The target is the flagellar protein FlhE from Alteromonadales.

Target sequence: MFTKKHIYSLCLVSASVLWTSASAANTQPDDLLYPSISVSTEEISPNNLEGPITINGGAWASSGYGPTLRNTGLYYTLDLPVVGSVPFGSKITSVHYSWSYSYVPPGMLVYLCLNSTNNCVNVSASKSGRLTNFNDQAANKKFIFAFGVRGNGSALSPAAYGQRSQVIVNYN

Starting minibinder sequence: SIVEQLEDILRQLGVEDGLYAQLVKQIIKNADKLSESKLRFKLREFRKALRKIKRERREERREERRERQ

Co-folded model of the target and the binder:
Amino acid sequence: MFTKKHIYSLCLVSASVLWTSASAANTQPDDLLYPSISVSTEEISPNNLEGPITINGGAWASSGYGPTLRNTGLYYTLDLPVVGSVPFGSKITSVHYSWSYSYVPPGMLVYLCLNSTNNCVNVSASKSGRLTNFNDQAANKKFIFAFGVRGNGSALSPAAYGQRSQVIVNYN
Amino acid sequence: SIVEQLEDILRQLGVEDGLYAQLVKQIIKNADKLSESKLRFKLREFRKALRKIKRERREERREERRERQ
Repeated sequence: MFTKKHIYSLCLVSASVLWTSASAANTQPDDLLYPSISVSTEEISPNNLEGPITINGGAWASSGYGPTLRNTGLYYTLDLPVVGSVPFGSKITSVHYSWSYSYVPPGMLVYLCLNSTNNCVNVSASKSGRLTNFNDQAANKKFIFAFGVRGNGSALSPAAYGQRSQVIVNYN
Repeated sequence: SIVEQLEDILRQLGVEDGLYAQLVKQIIKNADKLSESKLRFKLREFRKALRKIKRERREERREERRERQ
């Protein structure tokens, strides 16, 4: 179900070692918000790009303004609820996202999560994109953006103000 | 202590690898490098996040019961 775990299947032992080494070597206060969840954006569903396209069951889109980022070293969240009627049992076939802030503080991290902050993909590298990481998961659950800036809790100067962020969820 | 309170939050989160659990673990590991005021600020923010998560778990359980009926 969680495609980013597949990326680490062979390297899980190495990732565990790197995790331990990173914890030991980079435990300075400015590093308190290191991502613990690996990014997996490499898996593009062949059904969306290569093969005959089946008629999708539907799509929904949700948007909102991101929260003001005032301090480093914590996550701020934006809930994006399901919009419209999504049939029970519908499964995600792709997710398009965008996020935007008044500026991007050095060390900013952005995660897109399905249903809870326990199931996330790191989307910090690009303000917009298409993901297959949530494919085959329930399409009738909200998404959550989690925004944070690496640091020890110090105030941002200036604060970073959220602009419109969005998800578009395709499902069958 | 503040660290003990953070450890309690980690237990209540119940998921070892979620975003908040990982951040709380990092703060506990580095607590001796942070001021008491910064630790108290983080504790307050994690308590807010935990309350939100607990509300969401309760609502999800209520929704599941409705779907079965």

Every structure here is a prediction, and every statement about binding is inferred from those predictions rather than measured.

## Step 1: V15P and E56R

Binder residue V15 lies in a loop against target N118. E56, on binder helix 3, forms a salt bridge with target K142 but sits near the like charge of target D79. With V15P and E56R, predicted binding is far weaker, and no reliable bound arrangement emerges. Proline may distort the loop, but the two effects cannot be separated. The starting design remains the running best.

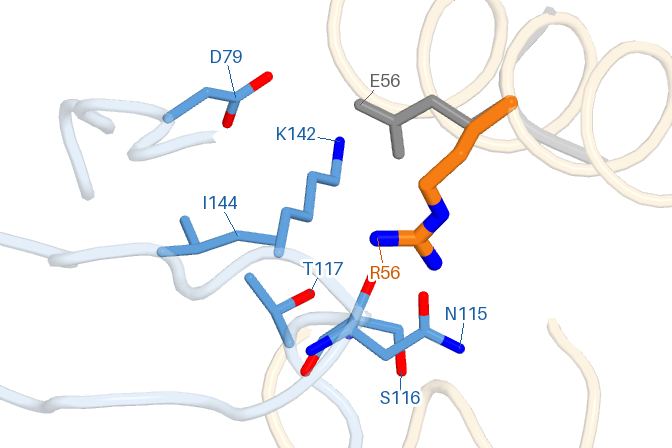
E56R laid onto the earlier pose, with the old side chain gray, the new one orange and target residues, including D79 and K142, blue. Each close-up shows one of several predicted models, with close polar atoms joined by dashes; only those that persist from model to model count as bonds in the text.

## Step 2: G18T and Q26H

The binder's loop residue G18 brushes target T117 and N118, while Q26 on helix 2 grazes target D31, L32 and L33. The variant carrying G18T and Q26H ranks far lower. Its placement on FlhE is uncertain, perhaps because the loop needs a backbone shape that glycine adopts more easily than threonine.

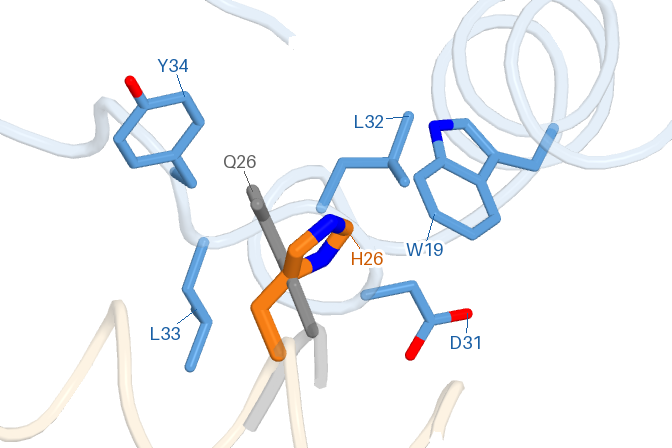
Q26H beside target D31, L32 and L33.

## Step 3: V15L and Q22I

V15L enlarges the side chain resting on target N118, and Q22I replaces a helix 2 residue in faint contact with target S36. Predicted binding is much weaker. Both replacements add hydrophobic surface near polar partners, but without a dependable model of the complex the cause stays open.

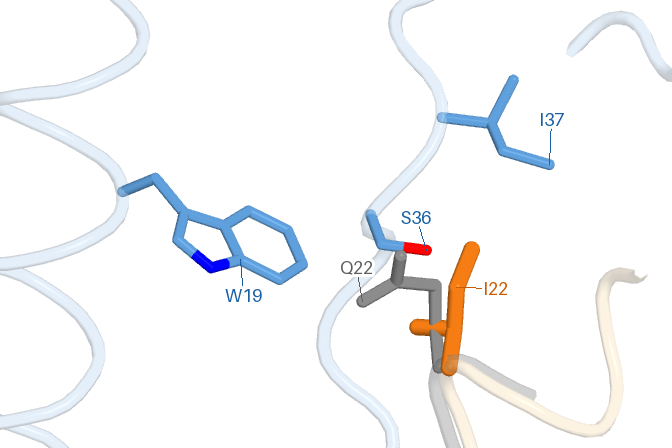
Q22I laid onto the earlier pose, near target S36 and I37.

## Step 4: L19M and E56A

L19, on binder helix 2, nestles against target Y75, Y111, T117 and C120, and its backbone hydrogen bonds to that of T117. L19M comes with E56A, which removes the charge facing target K142 and D79. The design ranks far lower and has no well-defined docking position. Flexible methionine may fill the pocket less snugly than leucine, or the missing salt bridge may matter.

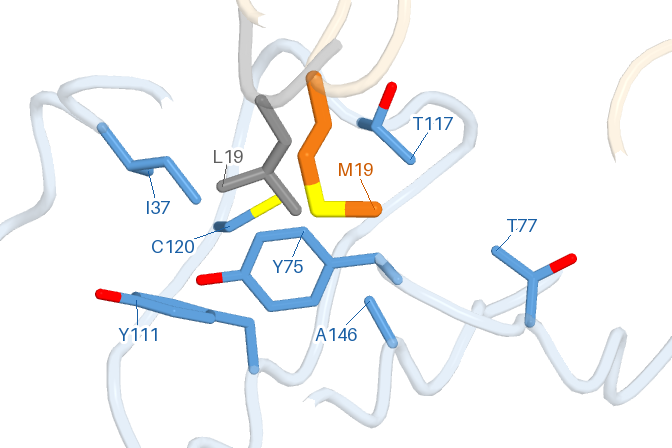
L19M among target Y75, Y111, T117 and C120.

## Step 5: Q22N and E63R

Q22N shortens the amide side chain that grazes target S36. E63R reverses the charge of a helix 3 residue with no lasting target contact. Predicted binding is stronger, and both replacements enter the running best.

Neither new residue holds a steady contact. However, binder E60 trades its hydrogen bond to target N115 for a salt bridge with target K141, which binder E64 also engages. The benefit may therefore be indirect.

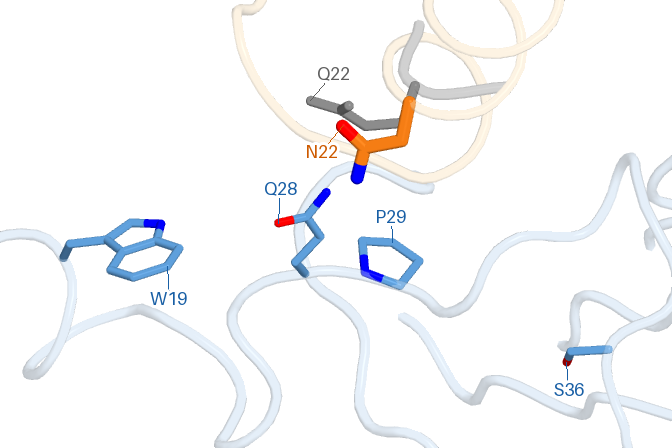
Q22N near target Q28, P29 and S36.

## Step 6: Y20F and E45A

Y20F removes the hydroxyl from a helix 2 ring lying against target Y75 and T117. E45A trims a helix 3 side chain resting on target L74. This pair ranks far below the running best, with no trustworthy bound structure. Glutamate can pack through its methylene groups, so alanine may leave L74 uncovered, although this step alone cannot exclude the lost hydroxyl.

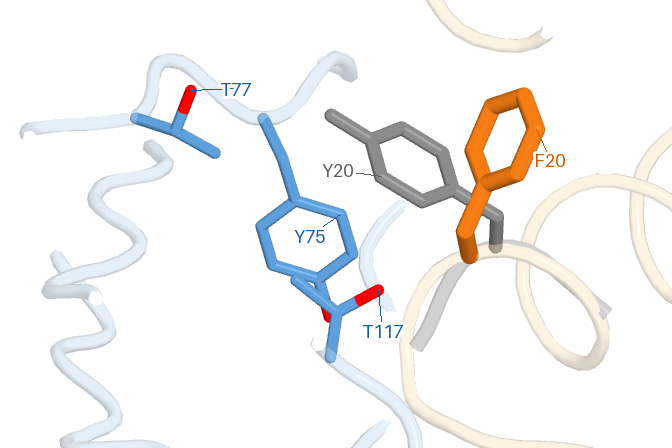
Y20F laid onto the earlier pose, beside target Y75, T77 and T117.

## Step 7: Y20F and K42F

Y20F, facing target Y75 and T117, is now paired with K42F on helix 3, where lysine hydrogen bonds to the backbone of target G73. The design ranks higher and becomes the running best.

Binder F42 lies against target G73, L74, N152 and G153, and binder K38 gains a hydrogen bond to target S154, while F20 has no persistent contact. Broad ring packing plausibly outweighs an exposed hydrogen bond. Tolerance of Y20F here also casts suspicion on E45A in step 6.

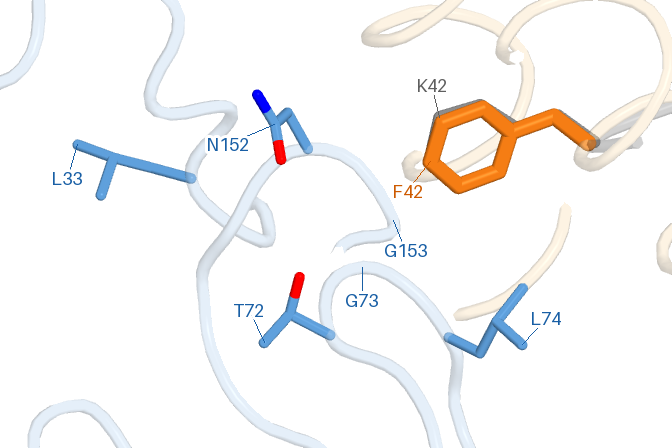
K42F with target G73, L74, N152 and G153.

## Step 8: V15Q and E56R

V15Q puts an amide at a loop position that now lacks a steady partner. E56R reverses the charge beside target D79 and K142. Together they give weaker predicted binding.

The binder shifts, and Q15 makes a backbone hydrogen bond with target N118. Binder R56 forms a salt bridge with target D79, hydrogen bonds to T77 and leans on K142 and I144. These attractive contacts do not explain the decline, though binder K38 does lose its packing against target N152.

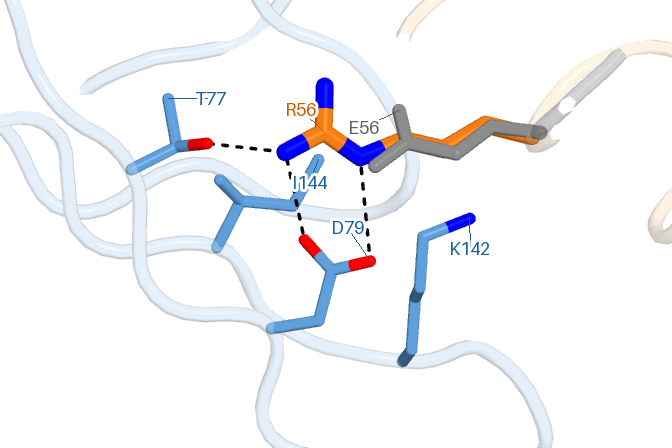
E56R near target T77, D79, K142 and I144, with the old binder laid onto the new pose.

## Step 9: L19F and L34I

L19F puts a ring where leucine meets target Y75, Y111, T117 and C120. L34I alters a binder loop residue that skims target N152. Predicted binding is far weaker, and the binder cannot be placed with confidence. Taken with L19M, this suggests a pocket suited to leucine's shape, although neither replacement is tested alone.

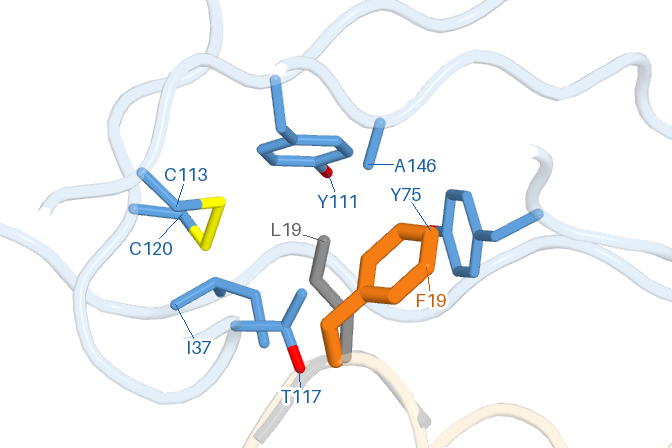
L19F laid onto the earlier pose, among target Y75, Y111, T117 and C120.

## Step 10: L23E and Q26N

On binder helix 2, L23 currently rests on target Y34, and Q26 lightly touches target L32 and L33. With L23E and Q26N the ranking is essentially unchanged, so the running best stays.

Binder E23 packs against target L74 and Y75 and hydrogen bonds to the Y75 backbone. Binder N26 both packs and hydrogen bonds with target L32. These gains may be offset by binder F42 losing contact with target L74.

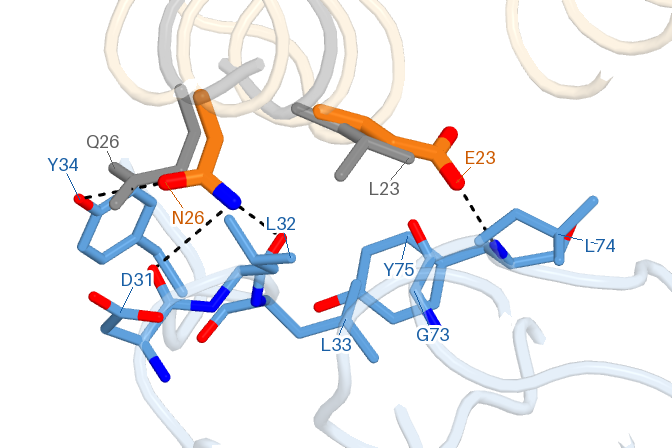
L23E and Q26N with target L32, Y34, L74 and Y75.

## Step 11: F46M and E56R

F46M replaces a helix 3 ring that only grazes target L74. E56R again replaces the glutamate lying between target D79 and K142. Predicted binding is far stronger, and both replacements are carried forward.

Binder M46 still makes only glancing contact. R56 pairs with target D79, hydrogen bonds to T77 and packs against I144 and K142, despite the latter's like charge. The binder shifts, bringing F20 onto target Y75 and T77 and V15 back onto target N118. Arginine's reach and charge appear to suit this patch. Yet E56R also occurs in steps 1 and 8, so the gain may depend on keeping V15, on M46, or on both.

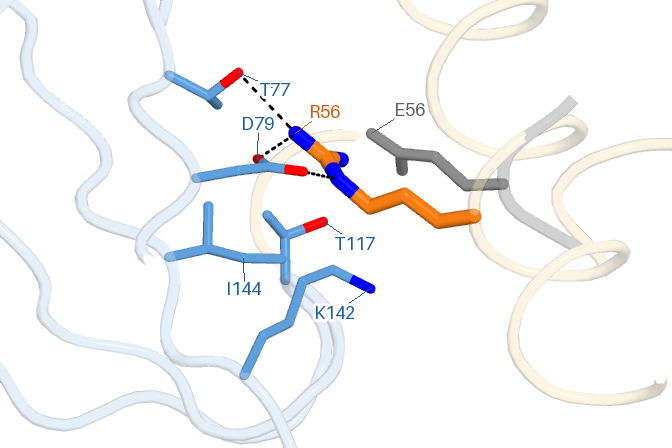
E56R with target T77, D79, K142 and I144.

## Step 12: I27Q and L34V

I27Q makes a helix 2 residue polar where it brushes target L32, and L34V shortens the loop residue skimming target N152. The variant ranks lower than the new running best. Neither new side chain keeps a steady contact, and binder V15, K38 and F42 lose interactions with target N118, N152 and G73, respectively. The original hydrophobic residues may help position the binder's contact surface.

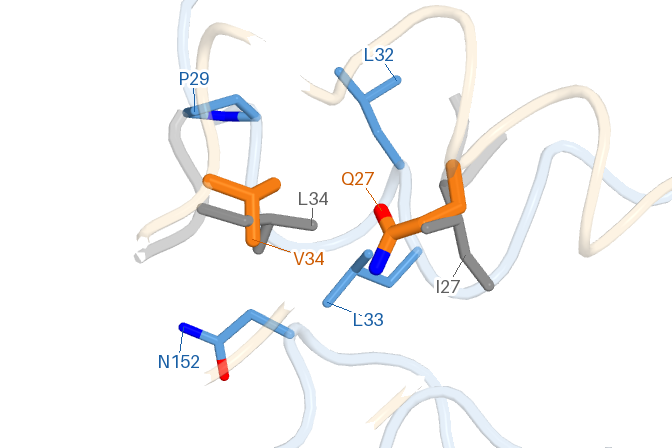
L34V and I27Q near target L32, L33 and N152.

## Step 13: F41Y and E67V

On binder helix 3, F41 lies against target N71 and L74, while E67 rests on target F88 and hydrogen bonds to N140. F41Y and E67V make predicted binding much weaker.

Binder Y41 keeps its packing and adds a hydrogen bond to target N71, whereas V67 retains only the F88 contact. Losing the N140 bond, or partly stripping water from the new hydroxyl, could cost more than the added bond returns.

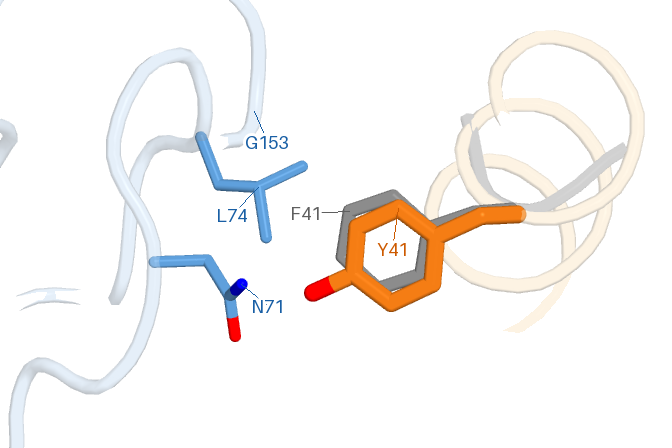
F41Y beside target N71, L74 and G153.

## Step 14: N22F and K38R

N22F replaces an amide that now hydrogen bonds to target S36. K38R replaces a helix 3 lysine bonded to the backbone and side chain of target N152. The result ranks far lower.

Binder R38 preserves those bonds and reaches target G153, while F22 exchanges the S36 bond for packing on target L33, Y34 and P35. Binder L23 loses target Y75, and V15 loses target N118, so the added bulk may disturb the fit elsewhere.

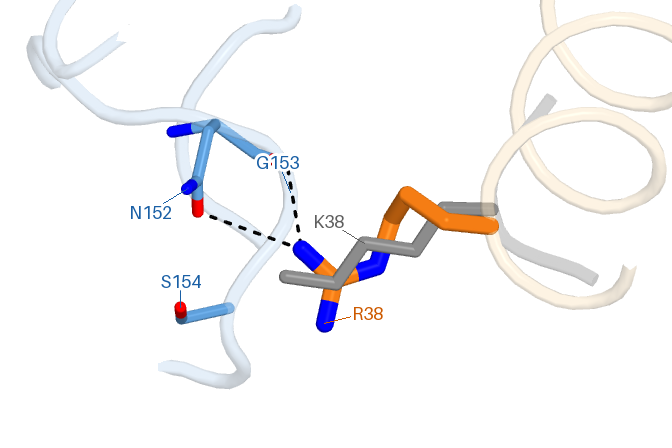
K38R with target N152, G153 and S154.

## Step 15: V15Q and Q26D

V15Q changes the valine against target N118, and Q26D changes the glutamine now resting on target L32. Predicted binding is weaker. The binder moves and its loop gains hydrogen bonds with target T117 and N118, but D26 has no stable partner. A short, charged side chain probably covers leucine poorly, and V15Q may contribute, since it also features in step 8.

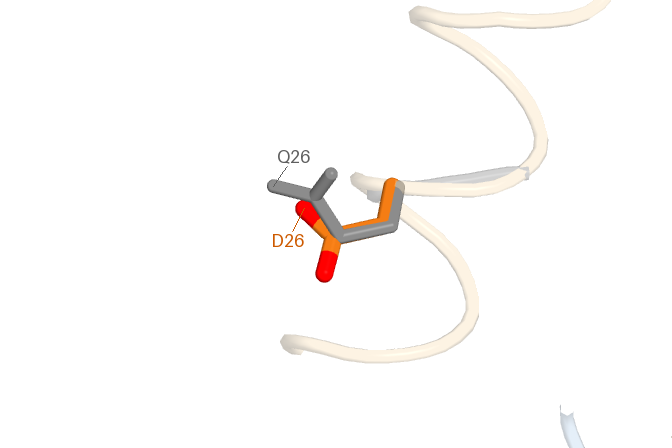
Q26D with the old binder laid onto the new pose and no target residue close enough to draw.

## Step 16: L23M and I53L

L23M lengthens the side chain now touching target L33 and Y75. I53L reshapes a helix 3 residue in slight contact with target T117. The design falls far below the running best.

Binder M23 keeps its partners and adds target L74, but the pose changes. Binder V15, L19 and F20 lose packing with target N118, Y111 and Y75, respectively, suggesting that a local gain comes at the expense of the wider interface.

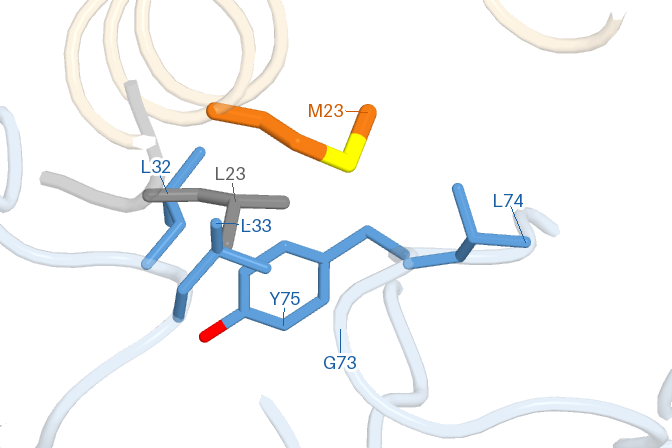
L23M among target L33, L74 and Y75.

## Step 17: L23F and L34E

L23F introduces a ring where leucine meets target L33 and Y75, and L34E puts a charge on the loop residue grazing target N152. Predicted binding is far weaker, with no convincing complex to inspect. Crowding at position 23 and lost hydrophobic support at position 34 are both plausible.

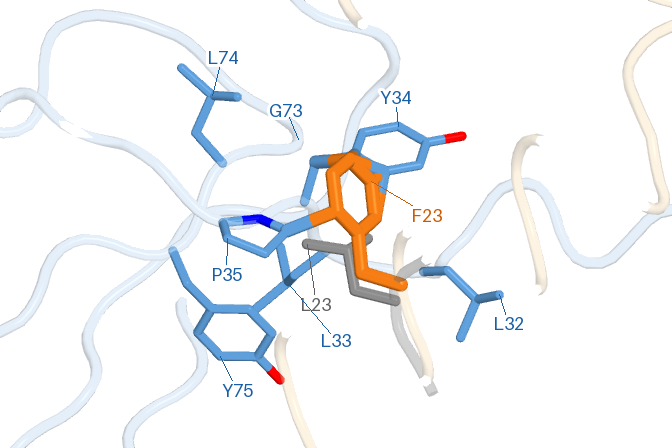
L23F near target L33, Y34, L74 and Y75.

## What FlhE wants from a binder

The overall best is the design from step 11, which carries Y20F, Q22N, K42F, F46M, E56R and E63R. It ranks far higher than the start, and its interface is predicted with confidence.

Final sequence: SIVEQLEDILRQLGVEDGLFANLVKQIIKNADKLSESKLRFFLREMRKALRKIKRRRREERRRERRERQ

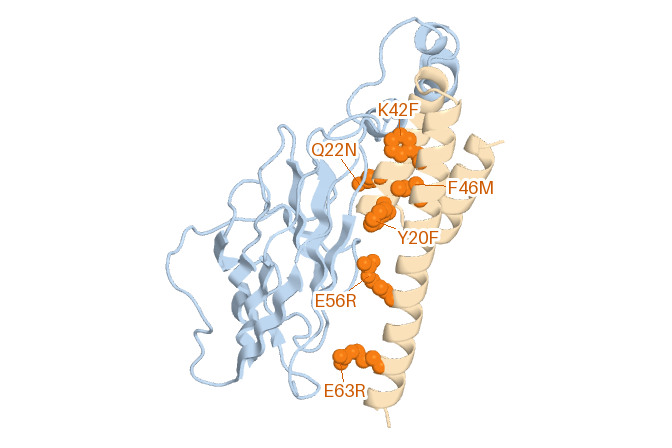
The final complex, with the target pale blue, the binder pale orange and side chains that differ from the start as orange spheres.

The predictions favor closely fitted hydrophobic residues on binder helix 2: leucine at 19 against target Y75, Y111, T117 and C120, an aromatic ring at 20, and leucine at 23, where glutamate is also tolerated alongside Q26N. Around them, they favor valine at 15 against target N118 and neutral amides at 22 and 26, facing target S36 and L32.

On helix 3, the favored arrangement covers target L74 with F41, F42 and E45, and bonds K38 to target N152. Farther along it turns polar, with K52 and R56 reaching target T77, R56 pairing with target D79, E60 with target K141, and R63 and E67 bonding to target N140.

Because replacements come in pairs, individual preferences remain inferences. The predictions argue against replacing binder V15, G18 or L19, trimming E45, placing rings at 22 or 23, or disturbing I27 and L34. They favor new contacts that leave the packing of the rest of the interface largely intact.